# Mutating a minibinder against a bacterial DUF4268 domain-containing protein

Target sequence: MTKQEKYPVYFQSLIDELREQHNFTNARRPGQGKPYYAFASGTTGIKYVAGFDSKGGQVYTALGIYSKDHEKNKAIFDALEERKSEIEGRFGMQLEWYRRDDIVRSSLGLWREGDIDSDEHALATIKAWHIENLLKFKAVFTSEIQRARETLQSF

Starting binder sequence: DETVVLDRDSPEYREAFEAVREQPDGIPYVSQGPDEFFSYEWDGRRVTLTLDDPLDDPDSAADDDDQ

Folding the sequences together gives this model.
Amino acid sequence: MTKQEKYPVYFQSLIDELREQHNFTNARRPGQGKPYYAFASGTTGIKYVAGFDSKGGQVYTALGIYSKDHEKNKAIFDALEERKSEIEGRFGMQLEWYRRDDIVRSSLGLWREGDIDSDEHALATIKAWHIENLLKFKAVFTSEIQRARETLQSF
Amino acid sequence: DETVVLDRDSPEYREAFEAVREQPDGIPYVSQGPDEFFSYEWDGRRVTLTLDDPLDDPDSAADDDDQ
Repeated sequence: MTKQEKYPVYFQSLIDELREQHNFTNARRPGQGKPYYAFASGTTGIKYVAGFDSKGGQVYTALGIYSKDHEKNKAIFDALEERKSEIEGRFGMQLEWYRRDDIVRSSLGLWREGDIDSDEHALATIKAWHIENLLKFKAVFTSEIQRARETLQSF
Repeated sequence: DETVVLDRDSPEYREAFEAVREQPDGIPYVSQGPDEFFSYEWDGRRVTLTLDDPLDDPDSAADDDDQ
């Protein structure tokens, strides 16, 4: 199988478990041959993402701030980052924070070793890692996103 | 719909070209971390990058209920 064929198989399996076992999503199908899938967060412009880095050897789970409004994205990012120590404490580990002033999008997330070309056992371990961290992102960030939005509205 | 055409002599071209070469069978999609999603076209001289928008995924967008 090619990577284009492997990605949909992987993400279909991930989506199905997140929907059926965790009530995390109502999604039913992956995108076409993409190395990532972006799950709804309940807030327009913000997604929880599971993906593979195209250089290989790395996978990520992230919160993405993806509206087309550069200033809005950075304001949301900054409001979250003001609470970085508390957020990381609740999450249970340090996160990587990518403001990316050079582009419209911002994100924060985690990396681990992994590749879509891995064997079935390694892919099951990657899937478990994606599920664990997606659930943590939702558990921690649902309230933090709401707080960030309220902070921006008060000014 | 942001499209960037990279010249062969640019540093950005080399990064994009290496990402395309790492994709078997000329796969048209790349992620370079959680901020950068692209589709690619390669014509032998130039790489055309088109920004892939995670907000436009039909199944993912169906779950978004922000009011």

All structures and outcomes below are computed predictions, untested by experiment.

## Glutamine 32 to aspartate and aspartate 35 to threonine

The binder's Gln32 grazes target Asp53, while its Asp35 forms a salt bridge with target Arg100 and hydrogen bonds with Ser107. This pair of mutations is predicted to underperform the starting design. The candidate cannot be placed reliably on the target, so neither mutation can be singled out, and the starting design stays.

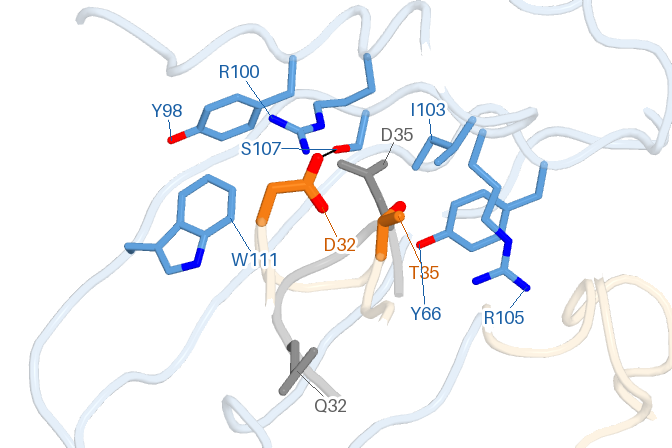
Glutamine 32 to aspartate and aspartate 35 to threonine, with target residues including Arg100 and Ser107; old side chains are gray, new ones orange and target residues blue. Throughout, dashed lines are the polar contacts of just the one model drawn; the text goes by what most predictions agree on, which may be fewer bonds.

## Aspartate 52 to glutamate

The binder's Asp52 pairs with target Lys34 and hydrogen bonds to Tyr36 and, through its backbone, Arg105. For binding to the target, the mutation is predicted to be about neutral. The longer glutamate only brushes Lys34 and Tyr36, suggesting that the original bonds add little. It is not kept.

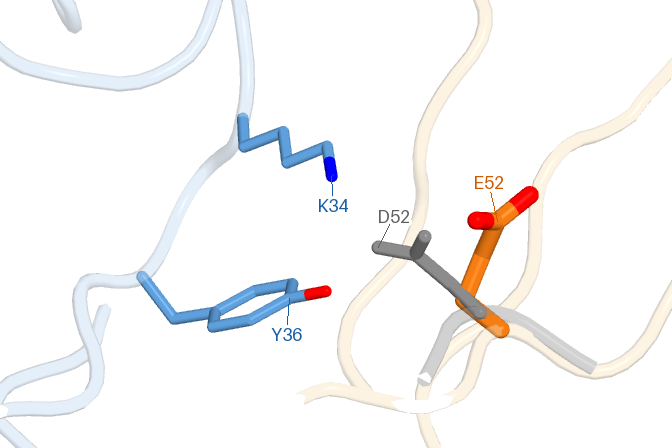
Aspartate 52 to glutamate, with target Lys34 and Tyr36.

## Aspartate 59 to asparagine

The binder's Asp59 rests against target Arg29 and hydrogen bonds to its backbone. Given asparagine here, the candidate is expected to roughly equal the starting design. Asn59 bonds instead to the backbone of target Pro30, and its own backbone bonds to Tyr37. The charge seems dispensable, but the mutation is not adopted.

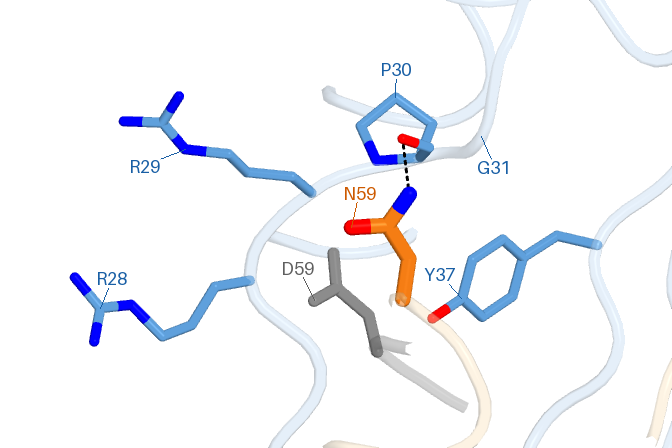
Aspartate 59 to asparagine, with target Arg29, Pro30 and Tyr37.

## Tyrosine 29 to phenylalanine and serine 31 to asparagine

Both positions lie in the binder's second strand. Tyr29 leans on target Lys34, while Ser31 makes backbone hydrogen bonds with target Ser54 and also bonds to Tyr60. The pair is predicted to underperform the starting design and is dropped. No dependable bound structure emerges; either the lost tyrosine hydroxyl or the larger asparagine could be responsible.

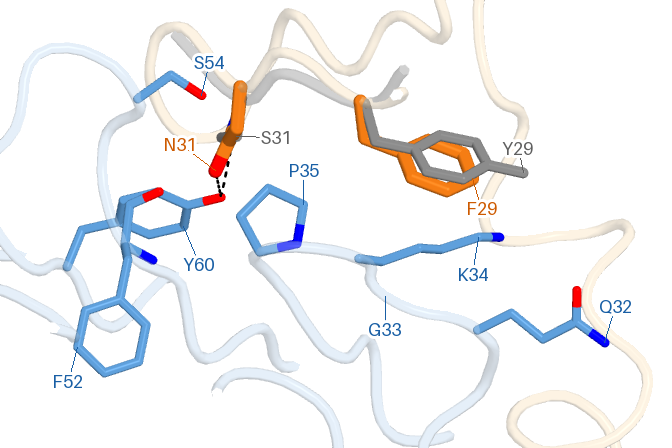
Tyrosine 29 to phenylalanine and serine 31 to asparagine, with target Lys34, Ser54 and Tyr60.

## Aspartate 35 to threonine

This candidate changes only Asp35, the binder loop residue that engages target Arg100 and Ser107. The predicted effect on binding is roughly neutral. Thr35 keeps a hydrogen bond to Ser107 and nestles against Arg100, Ile103, Arg105 and Ser106, which may offset the lost salt bridge. The starting design remains the best design so far.

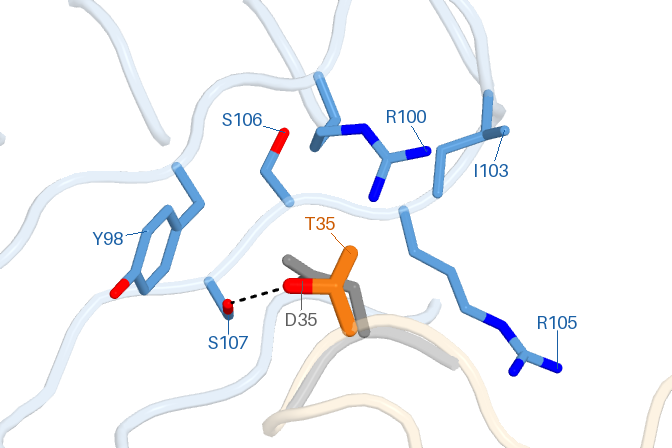
Aspartate 35 to threonine, with target Arg100, Ile103, Arg105, Ser106 and Ser107.

## Proline 28 to tyrosine, aspartate 35 to threonine and aspartate 52 to leucine

The binder's Pro28, in the second strand, scarcely reaches target Gln4. Its Asp35 and Asp52 form salt bridges with target Arg100 and Lys34, respectively. With all three mutations, the candidate is expected to surpass the starting design, and it becomes the best design so far.

Tyr28 now lies against target Gln4, and the backbone of binder Ile27 bonds to the same residue. Thr35 hydrogen bonds to target Arg100 and, through its backbone, Arg105, while Leu52 only skims Tyr36 and Arg105. The wider contact with Gln4 is a plausible explanation, although the three contributions cannot be separated.

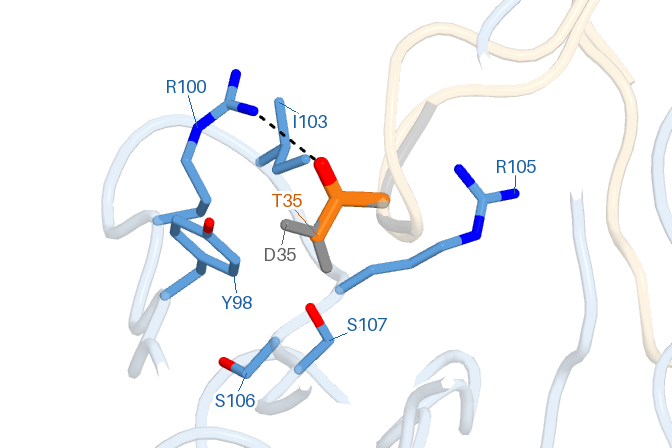
Aspartate 35 to threonine, with target Arg100, Arg105 and Ser107.

## Glutamine 32 to aspartate

The binder's Gln32 still makes only glancing contact with target Asp53. The mutation is predicted to roughly match the best design so far. Asp32 brings a negative charge close to Asp53, which would normally be unfavorable, but small packing gains at binder Ser31, Thr35 and Glu36 may compensate. Glutamine stays.

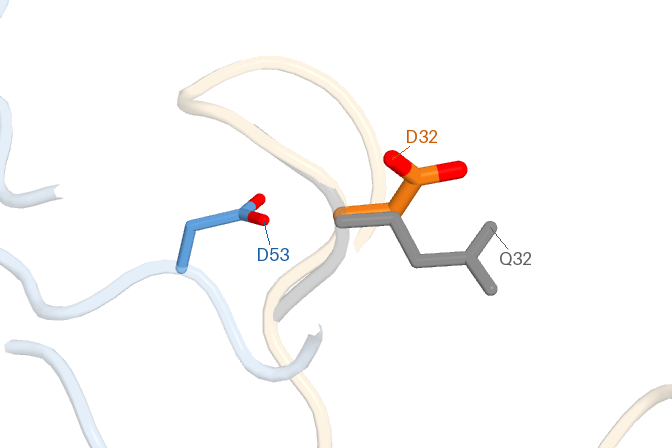
Glutamine 32 to aspartate, with target Asp53.

## Serine 31 to glycine

The binder's Ser31 ties the second strand to target Ser54 and Tyr60. For binding, glycine is predicted to be strongly detrimental, and it is discarded. The model finds no reliable placement for the candidate. Glycine removes the hydroxyl and loosens the backbone, either of which could undermine these hydrogen bonds.

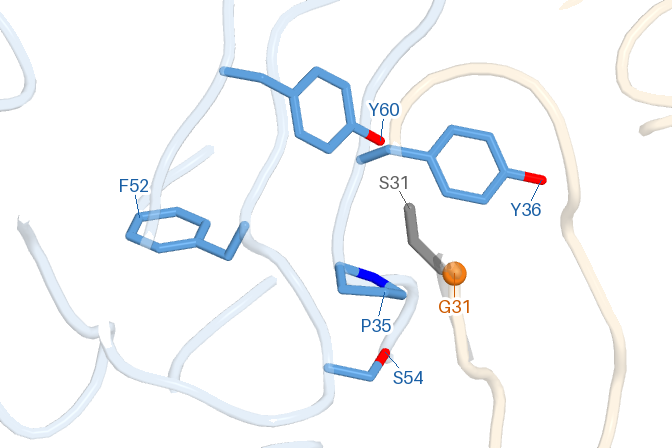
Serine 31 to glycine, with target Ser54 and Tyr60.

## Serine 31 to methionine

The same binder serine, bonded to target Ser54 and Tyr60, now gives way to a long nonpolar side chain. The candidate is expected to fall far short of the best design so far, and its placement is again uncertain. Since both a smaller and a larger residue fare badly, the site probably needs serine's combination of compact size and a hydroxyl. Serine stays.

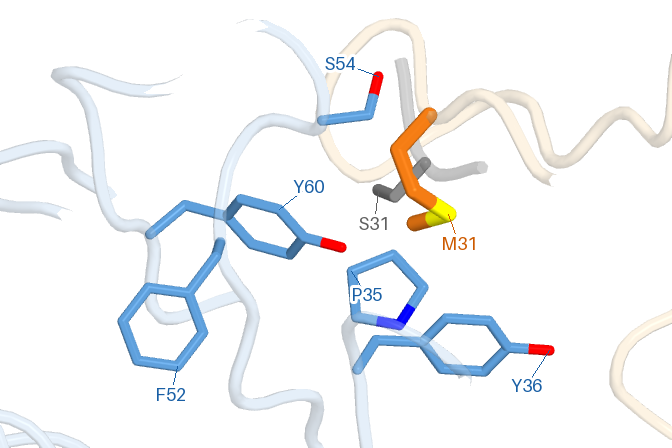
Serine 31 to methionine, with target Ser54 and Tyr60.

## Serine 31 to glycine and aspartate 64 to glutamate

Along with Ser31, this candidate changes the binder's Asp64, a loop residue that touches target Ala40 and bonds to the backbone of Ser41. The pair is predicted to underperform the best design so far by a wide margin and is dropped. No trustworthy complex results. Glycine 31 alone does as much, so little can be learned about Glu64.

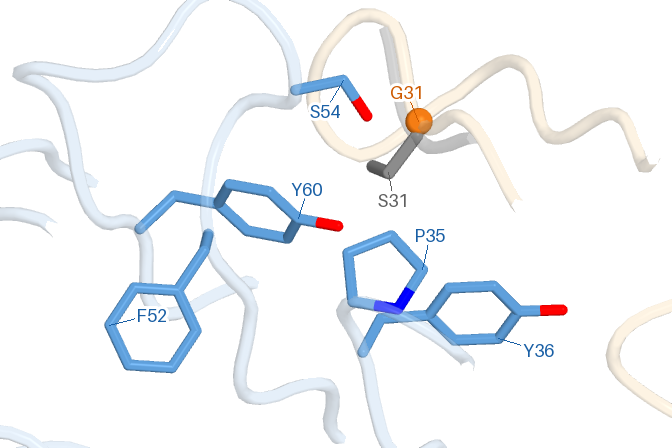
Serine 31 to glycine, with target Pro35, Ser54 and Tyr60.

## Proline 34 to leucine and aspartate 64 to glutamate

The binder's Pro34 sits in a largely aromatic pocket formed by target Tyr60, Ala62, Tyr98, Ser107 and Trp111, and its backbone bonds to Tyr66. Binder Asp64 contacts target Ala40 and Ser41. Together the mutations are predicted to be strongly detrimental to binding, and neither is kept. The candidate has no reliable bound structure. Leucine may be too bulky for the pocket, though Glu64 could also contribute.

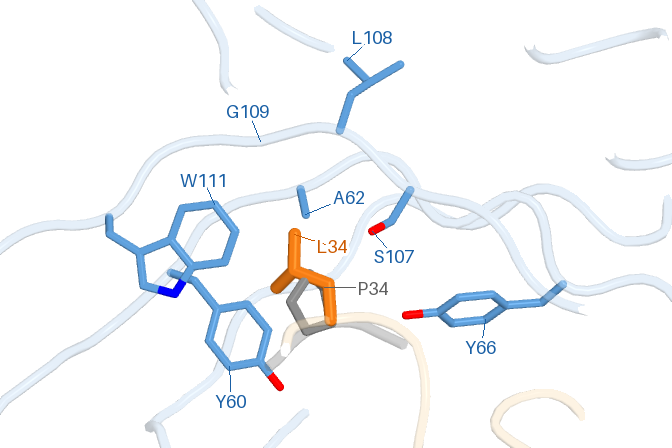
Proline 34 to leucine, with target Tyr60, Ala62, Tyr66, Ser107 and Trp111.

## Serine 31 to glycine, proline 58 to serine and aspartate 66 to glutamate

Ser31 bonds to target Ser54 and Tyr60, whereas the binder's loop residue Pro58 has no consistent partner and its Asp66 just brushes target Thr44. Given these mutations, the candidate is expected to fall well short of the best design so far and is set aside. Its position on the target is unresolved. Glycine 31 is again a sufficient explanation, and the other two mutations do not rescue it.

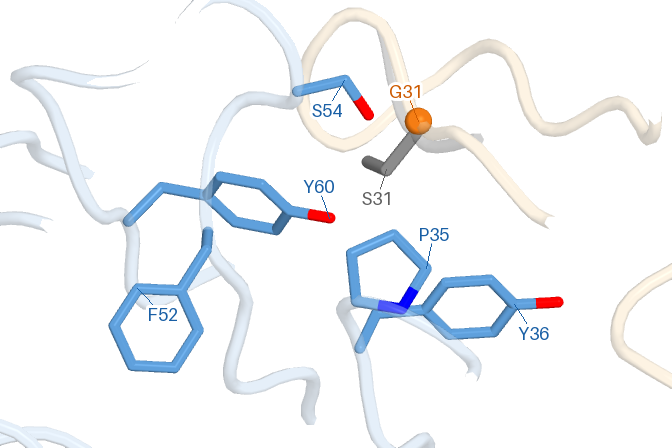
Serine 31 to glycine, with target Phe52, Ser54 and Tyr60.

## Glutamine 23 to aspartate and glutamate 41 to arginine

Neither the binder's Gln23, in a loop, nor its Glu41, in the third strand, touches the target consistently. This pair is predicted to outperform the best design so far, and both mutations are carried forward.

Asp23 rests against target Gln4 and hydrogen bonds to it, a natural pairing of carboxylate and amide. Arg41 stays clear of the target. Elsewhere, binder Thr35 trades its bond to target Arg100 for one to Ser107. The added Gln4 contact may explain the gain, but an indirect effect of Arg41 is also possible.

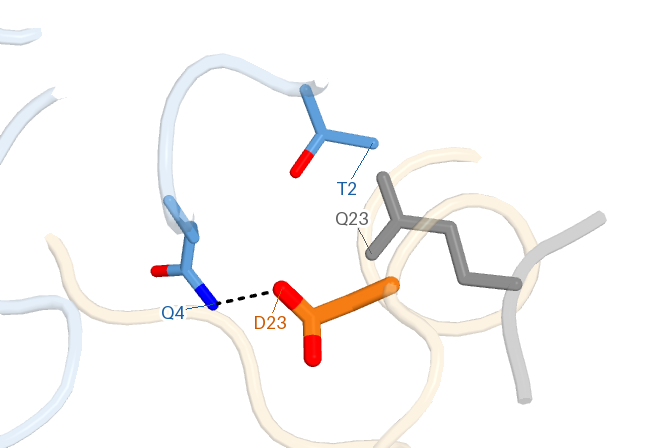
Glutamine 23 to aspartate, with target Thr2 and Gln4 and the old binder laid onto the new pose.

## Proline 34 to glycine and aspartate 59 to serine

The binder's Pro34 fills the aromatic pocket, and the backbone of its Asp59 bonds to target Tyr37. For binding, the combination is predicted to be strongly detrimental, and it is not retained.

Gly34 preserves the backbone bond to target Tyr66 but loses all the pocket packing. Ser59 keeps its bond to Tyr37 and also lies against it. Binder Asp23, Tyr28 and Tyr29 lose contacts with target Gln4. The emptied pocket is the likelier cause, although neither mutation is tested alone.

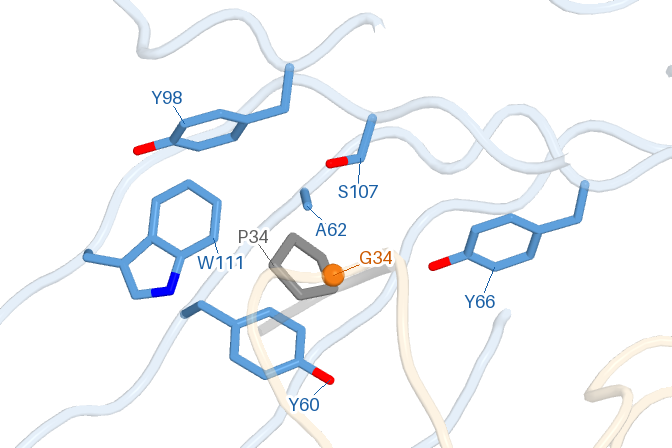
Proline 34 to glycine, with target Tyr60, Ala62, Tyr66, Tyr98, Ser107 and Trp111.

## Leucine 49 to lysine

Leu49 lies in the binder's fourth strand and has no lasting contact with the target. With lysine here, the candidate is expected to surpass the best design so far, and it takes over that role. Lys49 also stays away from the target. Binder Thr35 regains its bond to target Arg100 while losing contacts with Ile103, Arg105 and Ser107. These shifts do not clearly explain the improvement.

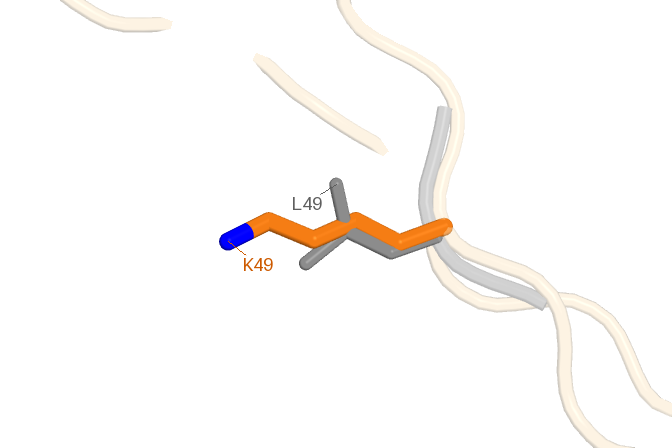
Leucine 49 to lysine, with no target residue near enough to be drawn.

## Serine 31 to threonine and proline 34 to valine

The binder's Ser31 bonds to target Ser54 and Tyr60, and its Pro34 occupies the adjoining pocket. This pair is predicted to underperform the best design so far by a large margin and is dropped.

Thr31 keeps one backbone bond to Ser54 but loses the backbone-to-backbone bond, and it touches Tyr60 without hydrogen bonding. Val34 retains most pocket contacts, except Ser107. Binder Ile27 and Tyr29 lose their backbone bonds to target Gln4. The branched side chains may push the strand out of position, though the blame cannot be divided between them.

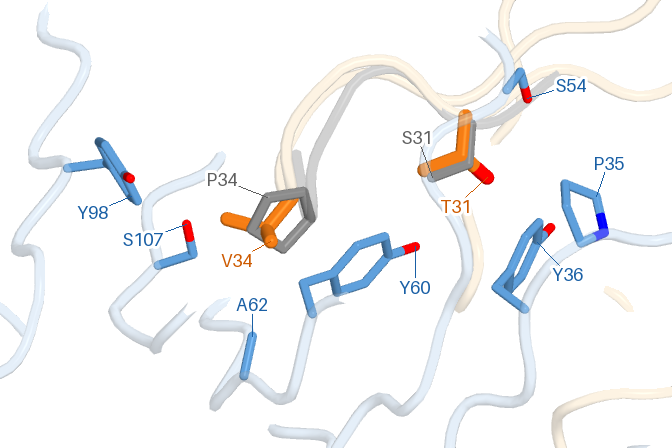
Serine 31 to threonine and proline 34 to valine, with target Ser54, Tyr60, Ala62, Tyr98 and Ser107.

## The final design

The best design overall carries six mutations: glutamine 23 to aspartate, proline 28 to tyrosine, aspartate 35 to threonine, glutamate 41 to arginine, leucine 49 to lysine and aspartate 52 to leucine. It is predicted to bind far better than the starting design, and its interface is modelled with confidence.

Final binder sequence: DETVVLDRDSPEYREAFEAVREDPDGIYYVSQGPTEFFSYRWDGRRVTKTLLDPLDDPDSAADDDDQ

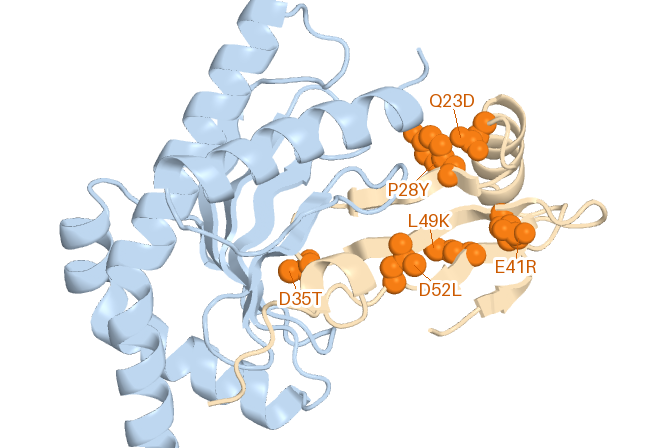
The whole final complex, with the target pale blue, the binder pale orange and side chains that differ from the start as orange spheres.

## What the target wants from a binder

The predictions favor two anchors: a small, hydroxyl-bearing serine at binder position 31, bonded to target Ser54 and Tyr60, and a compact proline at position 34, seated among target Tyr60, Ala62, Tyr98, Ser107 and Trp111. Every candidate that replaces either fares worse, although Pro34 is only ever changed alongside another residue.

They also favor designs that engage target Gln4, here with a hydrogen-bonding aspartate at binder position 23, an aromatic ring at 28 and the backbone at 27 and 29. In the final model, binder Phe37, Pro54 and Leu55 supply nonpolar packing around target Tyr66, while binder Glu36, Asp53 and Asp57 pair with target Arg100, Lys68 and Lys34, respectively. These six positions are never varied, so their importance is inferred from structure alone.

Binder positions 35, 52 and 59 appear not to need a negative charge. Away from the interface, lysine is favored over leucine at 49, and arginine at 41 is part of a favorable pair. The predictions argue most strongly against removing or enlarging the side chain at 31, and against emptying or reshaping the proline's fit at 34, even with chemically similar residues.